The surface covered by the binder was a largely helical patch of a bacterial diguanylate cyclase, mixing aliphatic and polar side chains and bordered by loops. The binder was a 65-residue miniprotein with two helices. All structures, and all gains, losses and neutral effects described here, were computed rather than measured.

Target sequence: MKVAFTSRGNSLDSEFDQVFGRAMYFIVYDTETNESETLENMAGVESAHGAGISAAKKIVDAKVEALVTGNCGPNAFNVLSGNGIKIYISNSKTVREALEEFKEGKLQTSNSPTKGGHWR

Starting binder sequence: HEEEEEEDEDAFIRRQLIEVIESFIKRNKERGNATPEKIRAFTRRMMRMFRQQREERRRREAAQQ

Here is the predicted structure of the unmutated complex.
């Protein structure tokens, strides 16, 4: 299966990005081949109003089955979950650490946009 | 269609959501889950999201004046 990770850089050793819509890169890892590719999200930095929707569309177009990120806003959640993409929450520091957590089954799926960060 | 003008933010977001709806329809047809009710419900949710984003942007712009 293909899994996307929010990243500040273009490799698995890059810093994991906690914020989905403004991540500069997505690292797409194929768990069957153990190969990865990098998607750029540079245009998604353009506006706070549409960043989550634009980023989510890129993930939908990449045909991944799962997304690992630090938090995911309501608009991005609705787009991703509506398209059958499972969202996992990680607080790892590197993409590789988040990937290891995912492979070990340590990450929980998010069933709502505010599951892990509900504080007012 | 034939317009070469730069899209404004609202038009860009609307176009993105239409493409998401198209992807939803394609995916659910491939999985045998494409019912008219599911398609209508998802479409209404996406268009509601668009209207909410547009309203929030308009409110922020008004507050900056």
């Amino acid at each position: 299966m293909k899994v996307a990770f929010t990243s500040r850089g273009n490799s698995l050793d890059s810093e994991f990005d906690q914020v989905f819509g403004r991540a500069m890169y997505f690292i797409v890892y194929d768990t069957e081949t153990n190969e990865s590719e990098t998607l750029e999200n540079m245009a998604g930095v353009e506006s706070a109003h549409g960043a989550g929707i634009s980023a989510a569309k890129k993930i939908v177009d990449a045909k991944v089955e799962a997304l690992v990120t630090g938090n995911c806003g309501p608009n991005a959640f609705n787009v991703l979950s509506g398209n059958g993409i499972k969202i996992y929450i990680s607080n790892s520091k590197t993409v590789r650490e988040a990937l290891e957590e995912f492979k070990e089954g340590k990450l929980q799926t998010s069933n709502s946009p505010t599951k892990g960060g509900h504080w007012r | 269609h034939e317009e070469e003008e730069e899209e404004d933010e609202d038009a860009f977001i609307r176009r993105q959501l239409i493409e998401v709806i198209e992807s939803f329809i394609k995916r659910n047809k491939e999985r045998g889950n494409a019912t008219p009710e599911k398609i209508r419900a998802f479409t209404r949710r996406m268009m509601r999201m668009f209207r909410q984003q547009r309203e929030e942007r308009r409110r922020r712009e008004a507050a900056q004046q």

Edits always refer to the binder. Each mutant was made from, and compared with, the best design so far, called the baseline.

The helix 1 edit R27F was neutral by the score. Binder R27 had hydrogen-bonded to the backbone of target N83, whereas phenylalanine, which has no side-chain donor, only grazed that residue. Packing on target K57 and N78 also thinned. These contacts appeared dispensable at this stage, and the starting design remained the baseline.

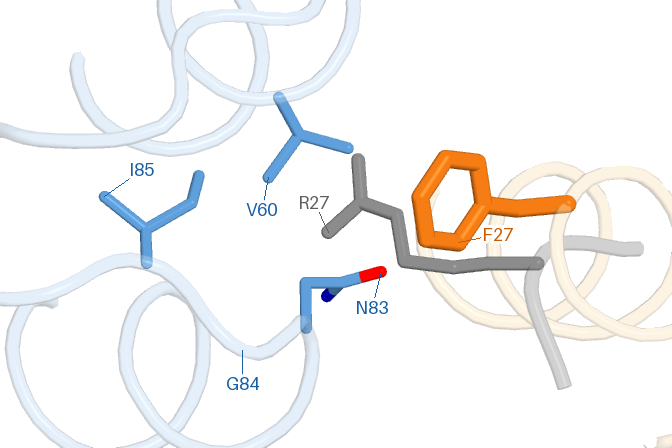
R27F near target N83 and I85, with the old side chain gray, the new one orange and target residues blue. Dashes in these pictures mark polar contacts in a single prediction; the text goes by what most predictions agree on, which may be fewer bonds.

Combining R27D with F42Y and Q53R in helix 2 gave a predicted loss. In the baseline, binder R27 bonded to target N83, F42 rested on target G82, and Q53 lay loosely against target H49, G50, I53 and N75. The mutant could not be placed reliably, and no single edit could be blamed.

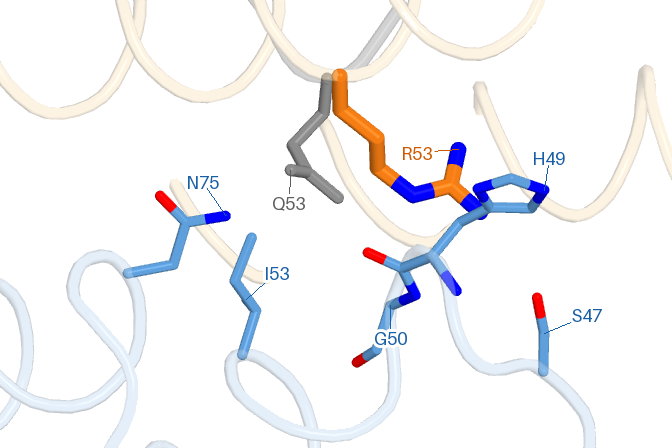
Q53R, overlaid on the earlier design's pose, near target H49, I53 and N75.

R60L, late in helix 2, had no appreciable predicted effect. The arginine had both hydrogen-bonded to and packed against target H49, which the shorter, nonpolar leucine scarcely reached. That interaction apparently contributed little, and the edit was not kept.

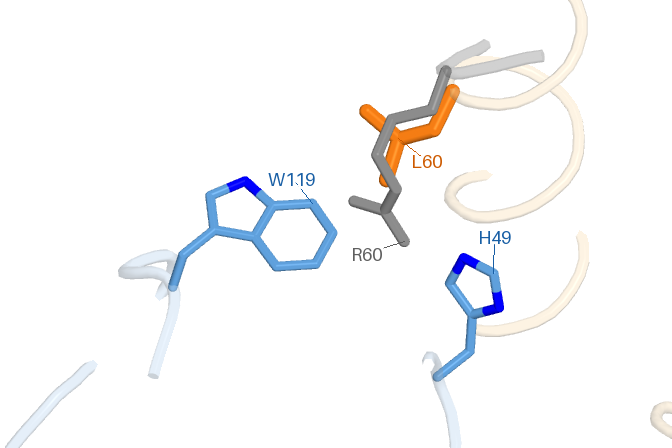
R60L beside target H49 and W119.

The helix 1 mutant F24Y scored level with the baseline and was set aside. Either ring lay against target G82, where the absence of a side chain allows close approach, and the added hydroxyl found no partner on the target.

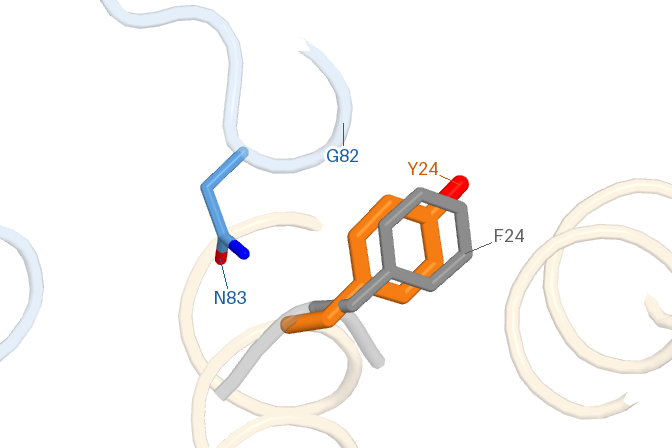
F24Y beside target G82 and N83.

E9A, early in helix 1, was computed to be favorable. Alanine packed on target H49 as glutamate had, so the carboxylate was unnecessary for that contact. Elsewhere, binder R27 gained packing on target I85 and binder R45 a hydrogen bond to target S81. Binder I13 and Q16 lost their packing on target G50 and K57, respectively, and the salt bridge from binder E19 to that lysine opened. The small, helix-favoring residue may have let the binder settle differently. This mutant became the baseline.

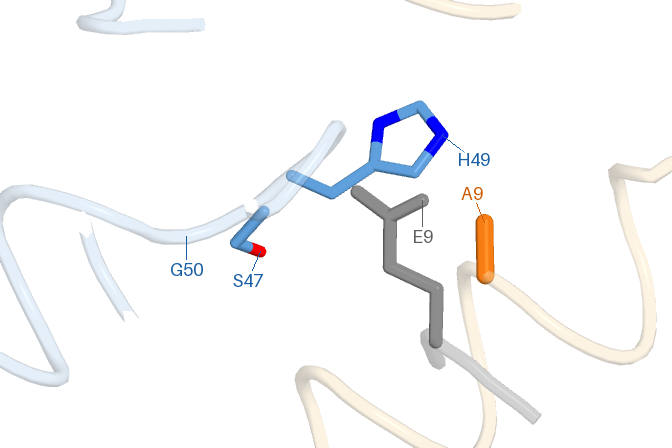
E9A beside target S47, H49 and G50.

The mutant carrying R27S and Q53E was inferior by the score. Binder R27 had by then bonded to the backbone of target V64 and N83 and packed on N83 and I85, while the short serine held no lasting contact. Glutamate preserved the hydrogen bond from binder position 53 to target N75. The E19 salt bridge returned, but binder A9, F24 and R45 lost contacts with target H49, N83 and S81, respectively. Shortening residue 27 was a plausible cause, although the edits were not separated.

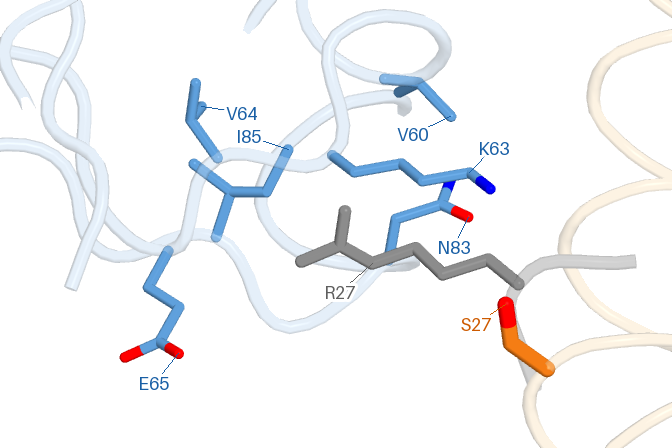
R27S near target V64, N83 and I85.

For M46N, in the middle of helix 2, the predicted effect was strongly negative. Methionine had packed on target N78 and V79, and with asparagine no dependable binding mode emerged. A short polar amide probably could not replace a flexible hydrophobic chain against the valine, and asparagine is also a poor helix former.

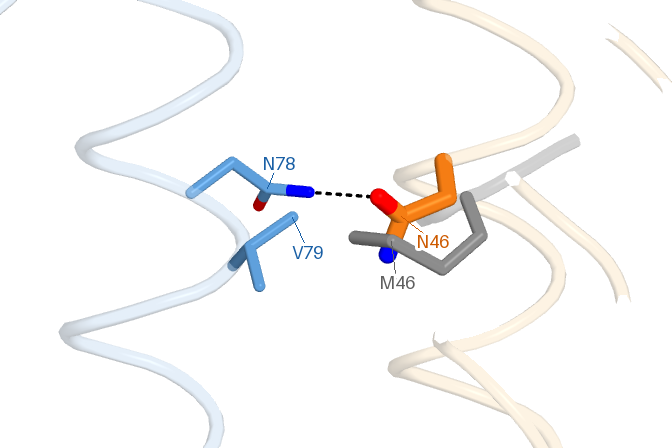
M46N beside target N78 and V79.

Together, F12H, R27K and M46F produced a large predicted loss. In helix 1, binder F12 had only skirted target S47 and H49, whereas R27 had made its backbone hydrogen bonds; M46 had covered target N78 and V79. The mutant's placement was uncertain. Lysine offers fewer donors than arginine, and a rigid ring may not fit where methionine did, but neither explanation was tested alone.

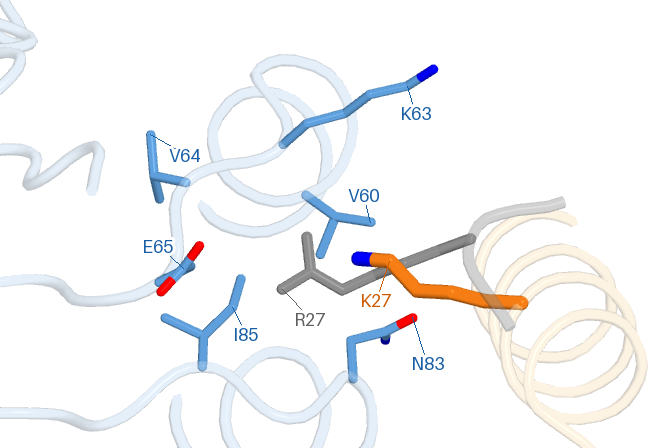
R27K near target V64, E65, N83 and I85.

V20E, in helix 1, was computed to be highly unfavorable. Valine had nestled against target K57 and V79, and the mutant yielded no trustworthy pose. Although a nearby lysine might seem to invite an acid, the cost of burying a carboxylate against V79 probably outweighed any attraction.

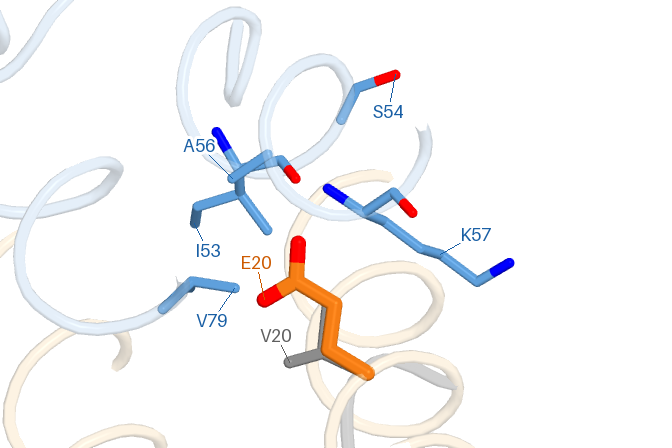
V20E, overlaid on the earlier design's pose, near target I53, K57 and V79.

The helix 1 pair Q16K and E19A had a negative predicted effect. Binder position 16 stayed in marginal contact with target I53 and S54, and alanine still packed on target K57. Binder F12 even gained packing on target H49, and binder R27 a backbone hydrogen bond to target V60. The contacts therefore did not explain the loss, though adding a positive charge and removing a negative one near K57 may have been costly.

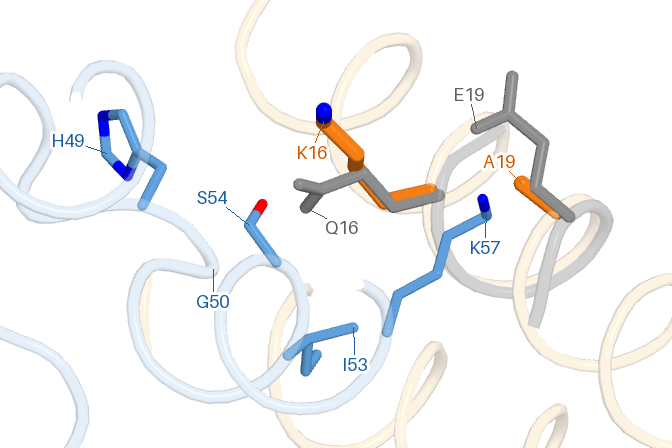
Q16K and E19A near target I53, S54 and K57.

Q53M brought a predicted gain and was carried forward. Glutamine had hydrogen-bonded to target N75, and methionine instead packed on both target I53 and N75. Covering the isoleucine with a nonpolar chain of similar length was probably worth more than the polar bond. Binder R31 also formed a salt bridge with target E65, while binder F24 drew away from target G82.

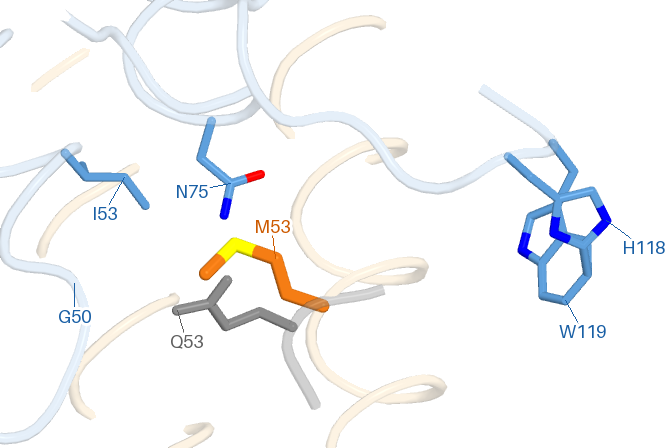
Q53M near target G50, I53 and N75.

Q52N, in helix 2, left the score essentially unchanged and was not adopted. Neither amide engaged the target persistently, and new packing of binder R27 on target V60 brought no evident benefit.

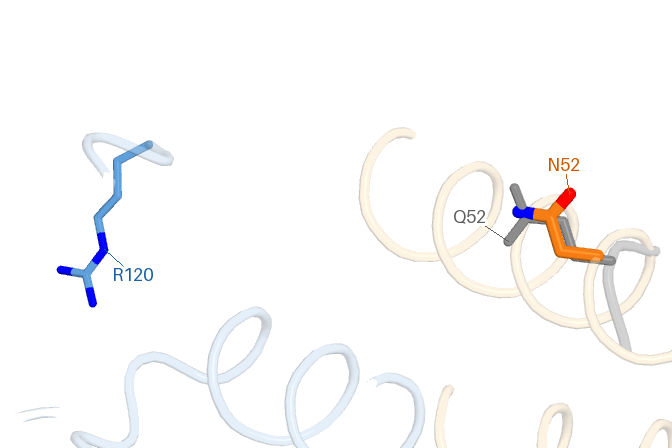
Q52N with target R120.

With F50R and E55R, both in helix 2, the mutant was superior by the score and replaced the baseline. Neither position held a stable target contact before or after, but binder I13 gained packing on target I53. Any benefit was presumably indirect, perhaps through charge or helix positioning, and could not be assigned to either edit.

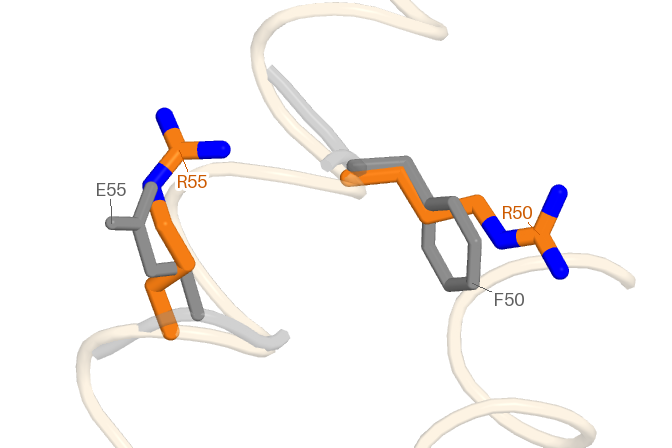
F50R and E55R, with no target residue close enough to be drawn.

Pairing Q52N with E61A was computed to be neutral, and the baseline stood. Both helix 2 positions stayed out of regular contact with the target, consistent with the small consequence of shortening their side chains.

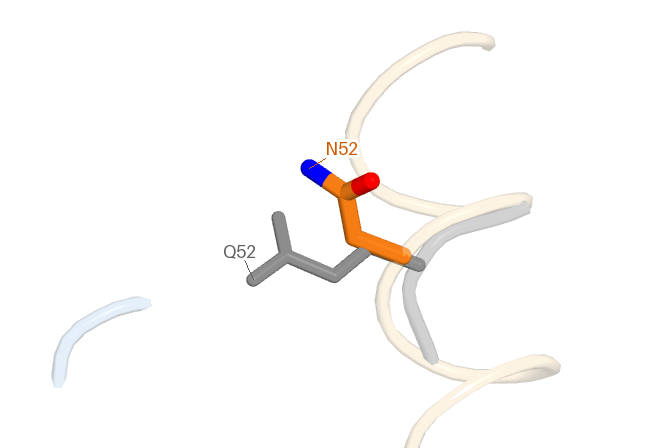
Q52N, with no target residue within drawing range.

R14K in helix 1, with K38R and Q52N in helix 2, gave neither a predicted gain nor a loss. These conservative edits preserved charge at positions that did not engage the target, and they were not retained.

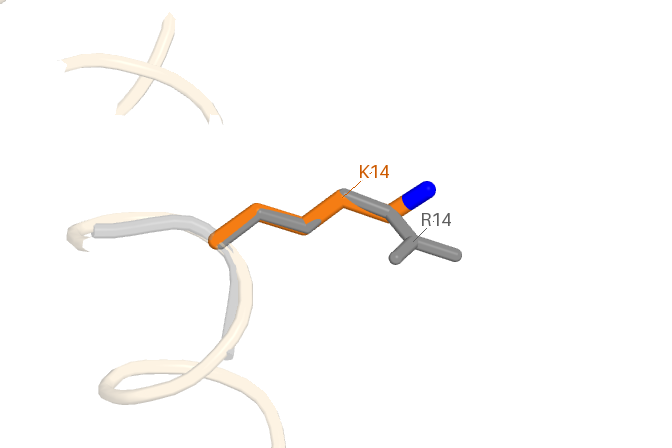
R14K, with no target residue near enough to show.

The combination of H1S and E2Q, at the amino terminus, with Q52N was computed to be favorable and was kept. None of these positions made a sustained target contact in either form, so the interface offered no explanation. The earlier neutrality of Q52N pointed tentatively to the terminal edits: serine can cap a helix, and glutamine removed a charge.

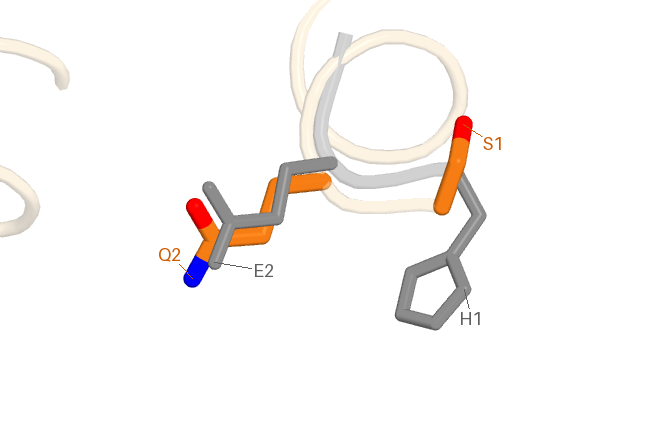
H1S and E2Q, with no target residue close enough to be drawn.

This mutant was the best design overall, far superior to the start by the score and with a confidently predicted interface. It carried H1S, E2Q, E9A, F50R, Q52N, Q53M and E55R.

Final binder sequence: SQEEEEEDADAFIRRQLIEVIESFIKRNKERGNATPEKIRAFTRRMMRMRRNMRRERRRREAAQQ

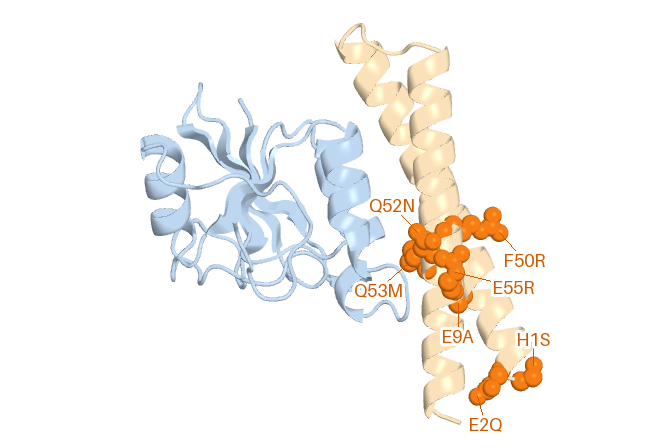
The final complex, with the target pale blue, the binder pale orange and side chains that differ from the start as orange spheres.

Overall, the predictions favored nonpolar coverage of target I53 and V79 and the neighboring N75 and N78. In the final model, binder I13, L17 and V20 supplied this from helix 1, and M46, M49 and M53 from helix 2. Valine at binder position 20 and methionine at 46 had the clearest support, and methionine was preferred to glutamine at 53. Beside target H49, alanine was favored over glutamate at binder position 9, while binder F42 covered target G82.

Polar contacts surrounded this center. Binder R27 reached the backbone of target V64 and N83 and joined binder R31 in pairing with target E65. Binder R45 bonded to target N78 and S81, binder S23 to target D61, and binder E30 to target K63. Their individual value was less certain, since phenylalanine was tolerated at binder position 27 early on and the other replacements there came only in combinations.

The predictions argued most strongly against an acid at binder position 20 or a short polar residue at 46, both facing target V79. More tentatively, they disfavored making helix 1 more positive beside target K57.